# Substitutions in a minibinder against a CobQ/CobB/MinD/ParA domain protein

The target was a CobQ/CobB/MinD/ParA nucleotide binding domain-containing protein from Actinomycetes, possibly a single domain of it.

Target sequence: MARVHAVCCQKGGVGKTTITVNLAAVVDQVLGGDDPSVLVVGTDPQRSMDWWASRVGDDIPFAYTETDSPSDLERLRDADFSHVFVDTPGSLENEHILRTVLKSADDAIVPITTEPLTFVPADTTITQVIEPLGVPYTVVVNLWDPRDGRVDLDDTLTFARKKNWPLANSVIRRYKIHSRAAAEGVVCTQYAKSRVALEAQQDILRLALELGYGRTR

Starting binder, 67 residues: MKNIEVNMKLKLVLDGEIVEFDLVLVIDDSVSDDEIVEAAESEMDGLSPRHRRIVKSVMRRLLRLFR

In silico complex, binder last:
């Protein structure tokens, strides 16, 4: 049976697609093997995930598919993969797809940034959809730039604590290499070797390990 | 005998080459996944034996999900 991870955000600009594909890549790499161990599922026919997949220039280690069919989405745990990452719809118009995916999910990942405009949409998704369905979830801070100092991060942590959000200790930093990779269809396991590339990959790997992804058991 | 509809998208990137299948089939429900994969194999001519094996394996795994 597959472990199904729903990546949930109803606000643009939090890096949902980038987190999804890079987590999938890192987890597949940790699991190893010649065949893909990870499946990424896109749920919106006109979405950035399909656009991203069409631009890839090197190997991506995971398999990719698209479906918005309720019968497919209800059966994701039966997929013959170790992990399934679902890039859920970012709009309220498709909330029914989000609910169907979450009913099959083992957990949810809720990306935010340190910008407060991302907090209310995340809280709305959590309180109106994720928590009522009883799905375990983790909030992840993305796109944090340490050069801006820690005040915005600390304010974000304070907000998360007041909301009793399960917040990941891992923070994904803002790197230009992630933005360039998204435009070029490259995942973090494919970055050309550099100190920045290694640090960018380590943020993703640390998150995957914290969430318990890629364990052989 | 019953006819079923199979809709499956598959995307892989192997050594910088995009492998993409968008299958929309109406088939007898007795048609096996292996038969569907064998029929699709003619579209894999440009792939190495290793890549062809991977594509066929993933296609079979997705067909089990989507059938």

The site on the target combined a strand (Ala63 to Glu66), acidic loops around Asp34, Asp58 and Asp80, and a hydrophobic patch including Pro36, Leu39, Leu76 and Phe81. The binder's first strand paired with the target strand, while its second helix covered the patch and presented arginines to the aspartates.

All structures and effects on binding were computed, coming from a prediction model and its scoring of the interface, and none was measured. Each variant was compared with its parent, the best design up to that point.

## Leu62Val and Leu65Ile

This pair of substitutions in the binder's second helix was superior by the score and became the parent. Val62 kept leucine's contacts with target Leu39 and Phe81 and added Thr65. Ile65 still rested on target Arg75, Leu76 and Ala79, and binder Arg61 gained a salt bridge to target Asp35, though some packing elsewhere was lost. The β-branched side chains may have seated the helix better, but neither was tested alone.

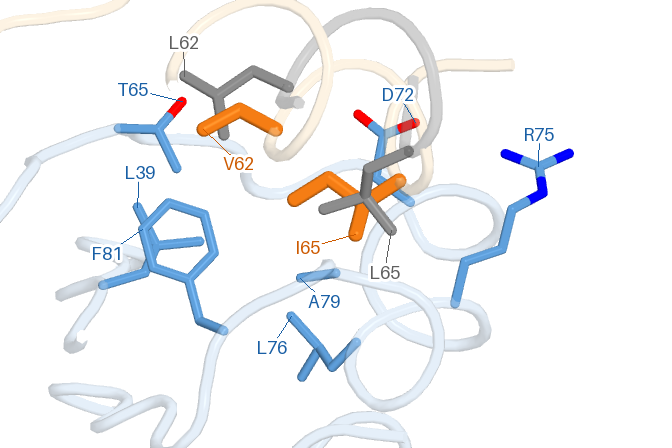
Leu62Val and Leu65Ile near target Leu39, Thr65, Leu76 and Phe81, with old side chains in gray, new ones in orange and target residues in blue. In every panel, a dashed line is a polar contact in that particular model; the text counts only contacts that most of the models share.

## Lys9Pro, Val13Ser and Arg67Leu

The score could hardly separate this variant from the parent, which was retained. In the first strand, Pro9 preserved the backbone hydrogen bond to target Thr65 and the packing on Glu66. Ser13 exchanged valine's packing on target Asp58 for a hydrogen bond to its backbone. The binder's last residue only grazed target Arg75, whether arginine or leucine.

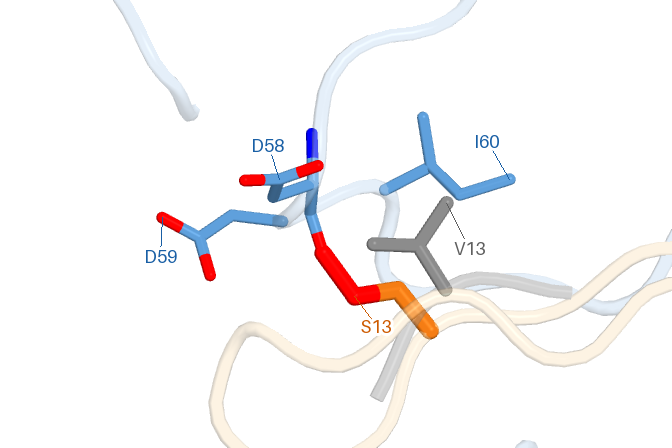
Val13Ser beside target Asp58, Asp59 and Ile60.

## Ile18Tyr

Tyrosine at this position in the second strand was far inferior by the score. Ile18 had only brushed target Val56 and Asp58, and the variant had no reliable predicted pose. The larger ring may have been awkward beside that loop, but such faint original contacts did not explain so large a drop.

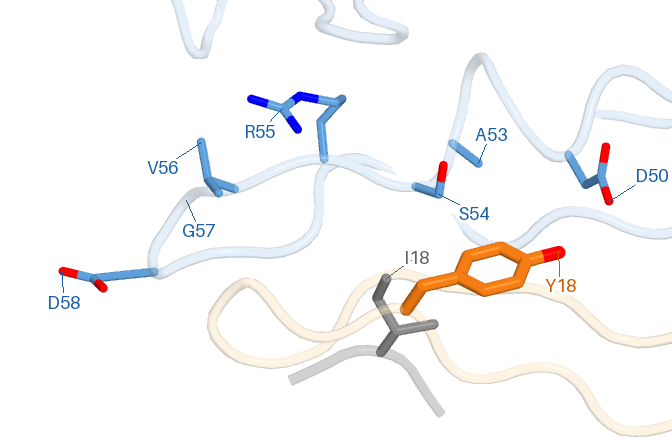
Ile18Tyr near target Ala53, Val56 and Asp58.

## Val13Ser and Ser57Asn

These substitutions scored about level with the parent and were not kept. Ser13 again bonded to the backbone of target Asp58, and Asn57 took over serine's hydrogen bond to target Asp35. Binder Ile65 lost its backbone bond to target Arg75. Small polar side chains seemed acceptable beside both acidic loops.

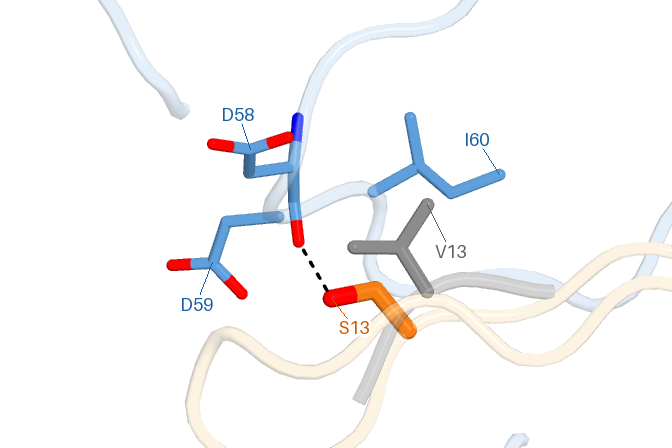
Val13Ser next to target Asp58, Asp59 and Ile60.

## Arg50Pro, Arg53Gln and Ile65Tyr

By the score, this triple variant was far inferior, and it could not be placed on the target with confidence. It removed Arg50's salt bridge to target Asp34 and those of Arg53 to Asp34 and Asp35, while putting a large ring where Ile65 had packed. Any of the three changes could have been responsible.

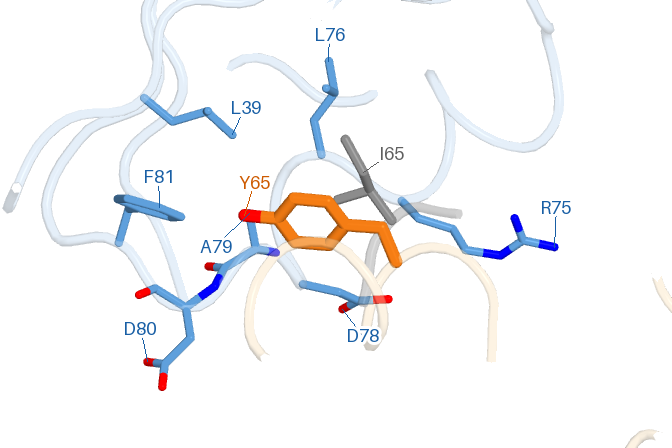
Ile65Tyr, overlaid on the parent's pose, near target Arg75, Leu76 and Ala79.

## Ile65Tyr

On its own, Ile65Tyr was also far inferior by the score, again without a dependable pose. Isoleucine had fitted against target Arg75, Leu76 and Ala79, a space probably too tight for a rigid phenol ring. Since this substitution was enough to cause a large drop, the preceding variant said little about the two arginines.

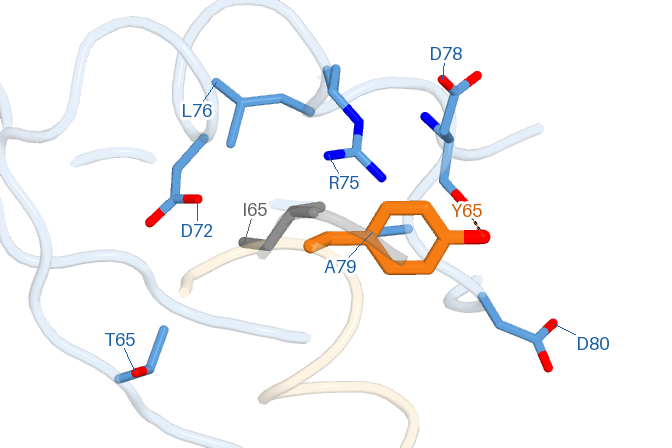
Ile65Tyr among target Asp72, Arg75, Leu76 and Ala79.

## Val58Thr

This second-helix substitution proved far inferior by the score. Binder Val58 had packed on target Pro36, and the variant yielded no trustworthy pose. Threonine resembles valine in shape but has a hydroxyl in place of one methyl. That may have weakened a nonpolar contact on which this particular parent relied.

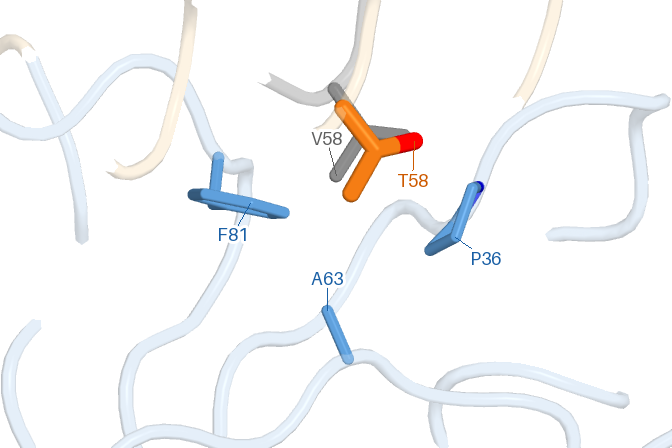
Val58Thr facing target Pro36, Ala63 and Phe81.

## Arg64Tyr

The score rated Arg64Tyr far inferior to the parent. Near the end of the second helix, Arg64 had lain against target Asp78 and Asp80, whereas the tyrosine variant found no convincing pose. A bulky, rigid ring may have fitted poorly against this acidic loop.

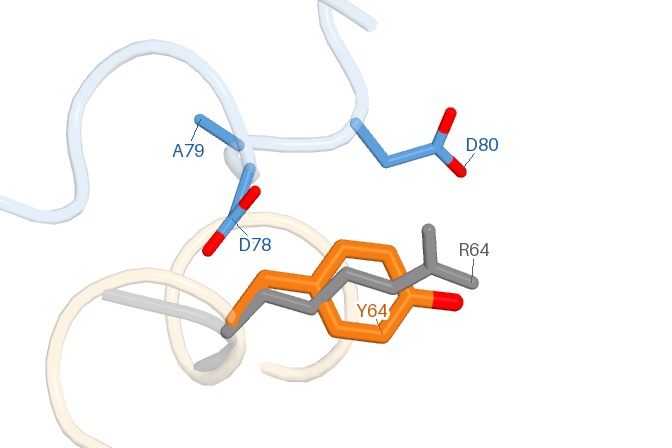
Arg64Tyr beside target Asp78, Ala79 and Asp80.

## Arg64Pro

Proline at the same position was superior by the score and was carried forward. Pro64 touched target Asp78 but no longer Asp80. Elsewhere, binder Leu12, Val13 and Phe66 gained packing on target Ala63, Trp52 and Thr65, respectively, while Ser57 and Arg61 lost their bonds to target Asp35. A positive charge was evidently dispensable here. Proline usually disrupts helices, but so near the chain's end it may have reshaped the last turn usefully.

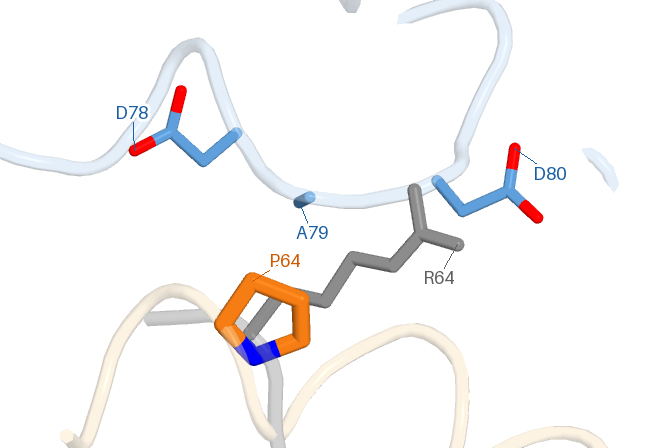
Arg64Pro beside target Asp78, Ala79 and Asp80.

## Val13Ser and Glu17Val

This variant was comparable to the new parent by the score and was set aside. Ser13 made its bond to the target Asp58 backbone but gave up valine's contact with Trp52, and binder Asp15 lost a backbone bond to target Asp59. Val17 just reached target Asp58, where glutamate had made no lasting contact. The gains and losses appeared to balance.

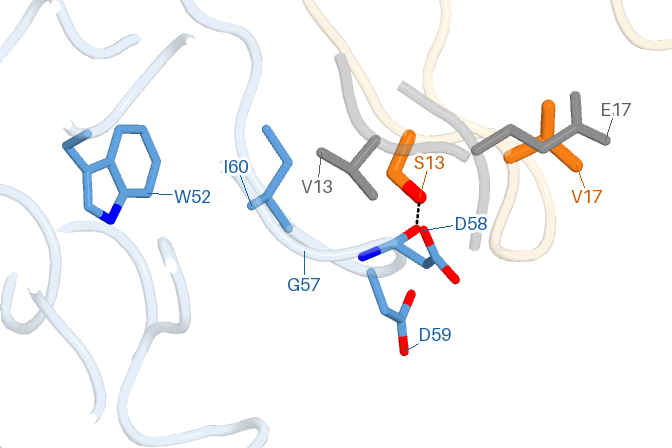
Val13Ser and Glu17Val near target Trp52, Asp58, Asp59 and Ile60.

## Ile18Tyr and Asp33Pro

Together these substitutions were inferior by the score. Tyr18 packed on target Trp52 and Arg55, whereas isoleucine had only skimmed Ala53. Position 33, in the binder's first helix, stayed clear of the target. The contacts did not account for the decline, which could have come from the ring or from proline straining that helix.

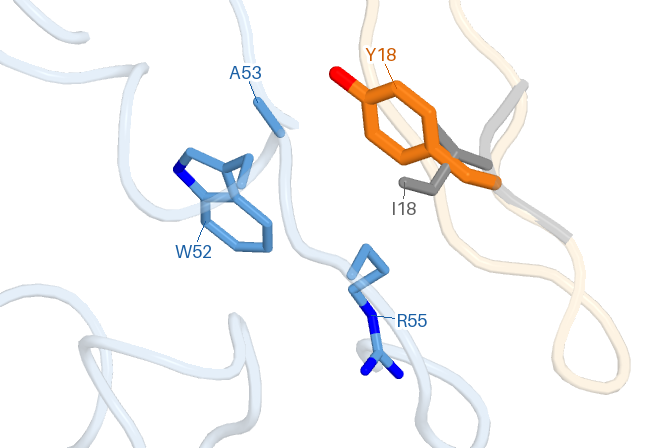
Ile18Tyr against target Trp52, Ala53 and Arg55.

## Val13His, Ile65Tyr and Arg67Asp

This combination came out far inferior by the score, with no reliable pose. In the parent, Val13 had packed on target Trp52, Asp59 and Ile60, Ile65 on target Asp72, Leu76 and Ala79, and Arg67 had been marginal. Tyr65 was the likeliest cause given its earlier result, so the effects of His13 and Asp67 remained unknown.

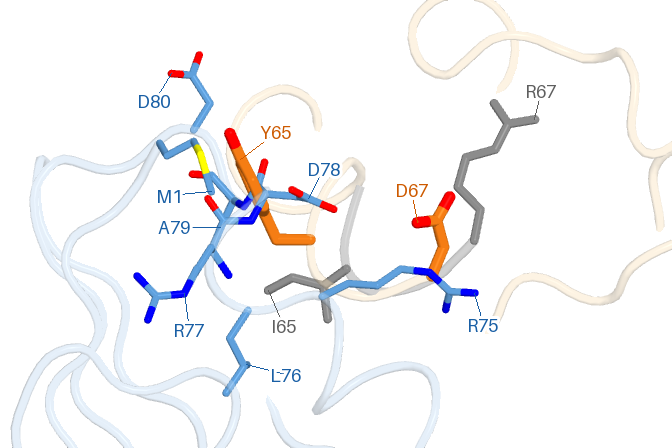
Ile65Tyr and Arg67Asp, overlaid on the parent's pose, near target Arg75, Leu76 and Asp78.

## Arg61Ala and Ile65Leu

The variant was far inferior by the score, although it still had a predicted pose. Ala61 remained against target Asp80 and Phe81 and kept its backbone-to-backbone bond, but could not replace arginine's side-chain hydrogen bonds to the backbones of target Pro36 and Asp80. Leu65 touched target Arg75 instead of Ala79, and binder Val62 lost target Leu39. Both the missing polar anchor and the shifted packing plausibly contributed.

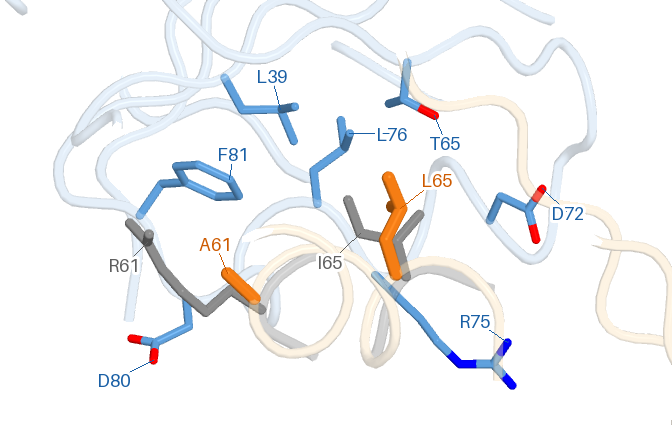
Arg61Ala and Ile65Leu near target Leu39, Leu76, Asp80 and Phe81.

## Val13Ser and Val58Thr

This pair left the score essentially unchanged, and the parent stood. Ser13 again traded packing on target Trp52 for a bond to the backbone of target Asp58. Binder Thr58 sat only loosely by target Pro36, Ala63 and Phe81. The large penalty seen earlier for Val58Thr therefore depended on context. Pro64 or Ser13 may have compensated, but the contacts did not show how.

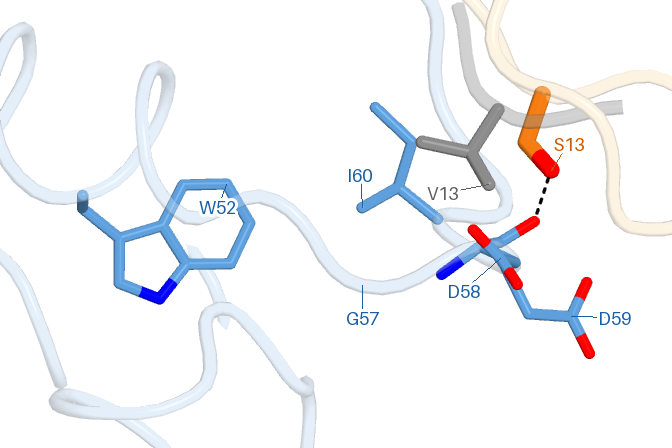
Val13Ser near target Trp52, Asp58, Asp59 and Ile60.

## Glu17Val

Taken alone, Glu17Val was roughly equivalent to the parent by the score and was not adopted. Neither side chain held a steady contact with the target, so removing this second-strand charge probably mattered little to the interface.

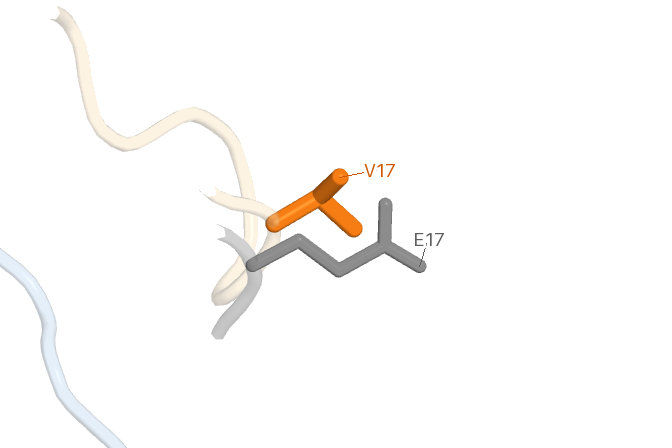
Glu17Val, with no target residue close enough to be drawn.

## Lys9Pro, Val19Tyr and Val24Asn

With these three substitutions, the variant was superior by the score and replaced the parent. Pro9 kept lysine's backbone bond to target Thr65 and packing on Glu66. Positions 19 and 24, in the second strand, were out of steady contact before and after. Binder Ile54 gained packing on target Asp35, while Leu12, Val13 and Asp15 each lost a contact. These changes did not explain the gain. An effect on the binder's own sheet was possible, but no single substitution could be credited.

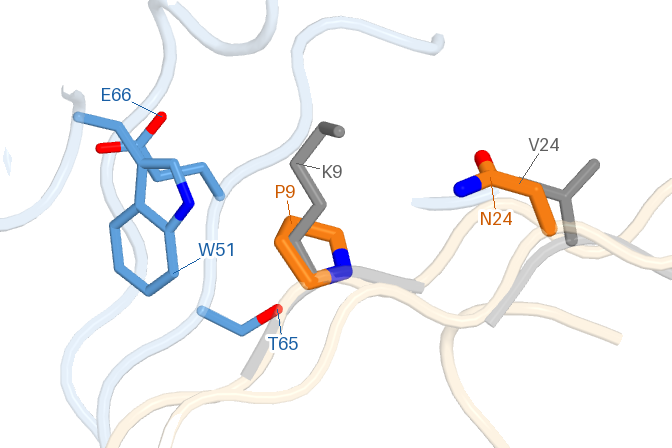
Lys9Pro and Val24Asn, shown with target Trp51, Thr65 and Glu66.

## Pro9Lys, Pro64Arg and Ile65Leu

Returning these positions to their starting residues was far inferior by the score. Lys9 formed a salt bridge with target Glu66, but Arg64 made only glancing contacts and Leu65 shifted from target Asp72 toward Arg75. Binder Arg61 lost its backbone-to-backbone bond with target Asp80, Val62 lost target Leu39, and Phe66 lost target Thr65. The helix appeared less well seated, and the salt bridge did not make up for the losses.

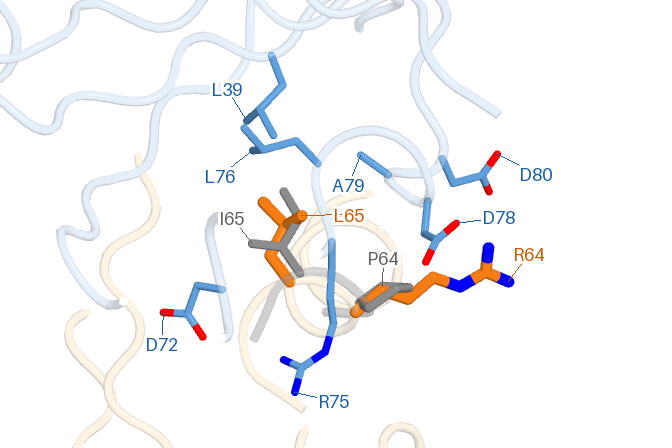
Pro64Arg and Ile65Leu near target Asp72, Arg75, Leu76 and Asp78.

## Val13Ser, Ile18Tyr and Val26Thr

The score put this variant about even with the parent, which was kept. Ser13 bonded to the backbones of target Asp58 and Ile60, Tyr18 packed on target Ala53, Gly57 and Ile60, and position 26 remained away from the target. Tyrosine was thus tolerated at position 18 in this setting, although the added contacts brought no predicted benefit.

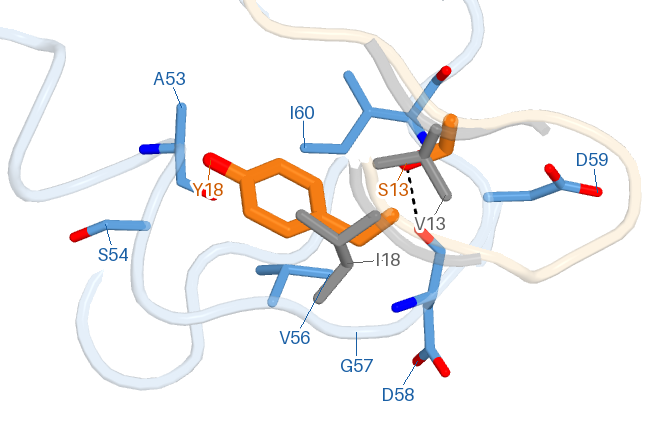
Val13Ser and Ile18Tyr near target Ala53, Gly57, Asp58 and Ile60.

## The final design and what the predictions favored

The best design carried Lys9Pro, Val19Tyr, Val24Asn, Leu62Val, Arg64Pro and Leu65Ile. It was far superior to the start by the score, and its interface was predicted with confidence.

Final binder: MKNIEVNMPLKLVLDGEIYEFDLNLVIDDSVSDDEIVEAAESEMDGLSPRHRRIVKSVMRRVLPIFR

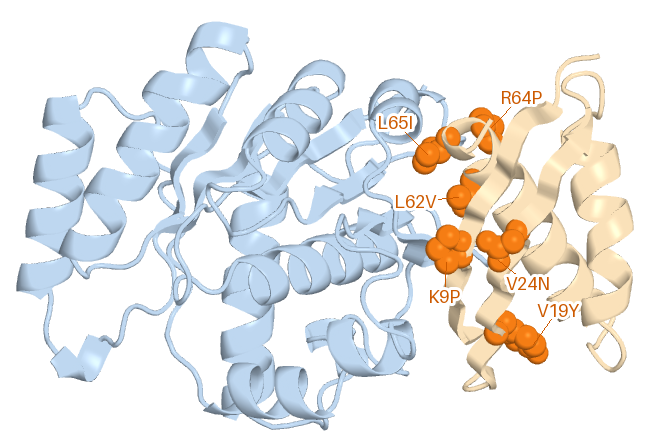
The final complex, with the target in pale blue, the binder in pale orange and side chains that differ from the start as orange spheres.

The predictions favored compact nonpolar side chains on the second helix: Val62 against target Leu39, Thr65 and Phe81, and Ile65 against target Asp72, Leu76 and Ala79. Binder Val58 covered target Pro36, and Phe66 lay on target Thr65, Thr67 and Asp72. Proline was preferred to arginine or tyrosine at position 64.

Arginines met the acidic loops. Binder Arg61 paired with target Asp35 and bonded to the backbones of Pro36 and Asp80, while Arg50 and Arg53 paired with target Asp34, although none was tested alone. Along the strand, backbone bonds joined binder Pro9 and Lys11 to target Thr65 and Tyr64, and Lys11 also formed a salt bridge with target Asp58. Position 13 accepted valine or serine, and position 17 glutamate or valine.

The clearest predicted liabilities were tyrosines at binder positions 64 and 65. Tyr18 and Thr58 were risks that depended on context, and Ala61 and Leu65 appeared only in poorer combinations. Overall, the predictions favored an intact strand pairing and a snug helix flanked by arginines over bulkier side chains that merely added contacts.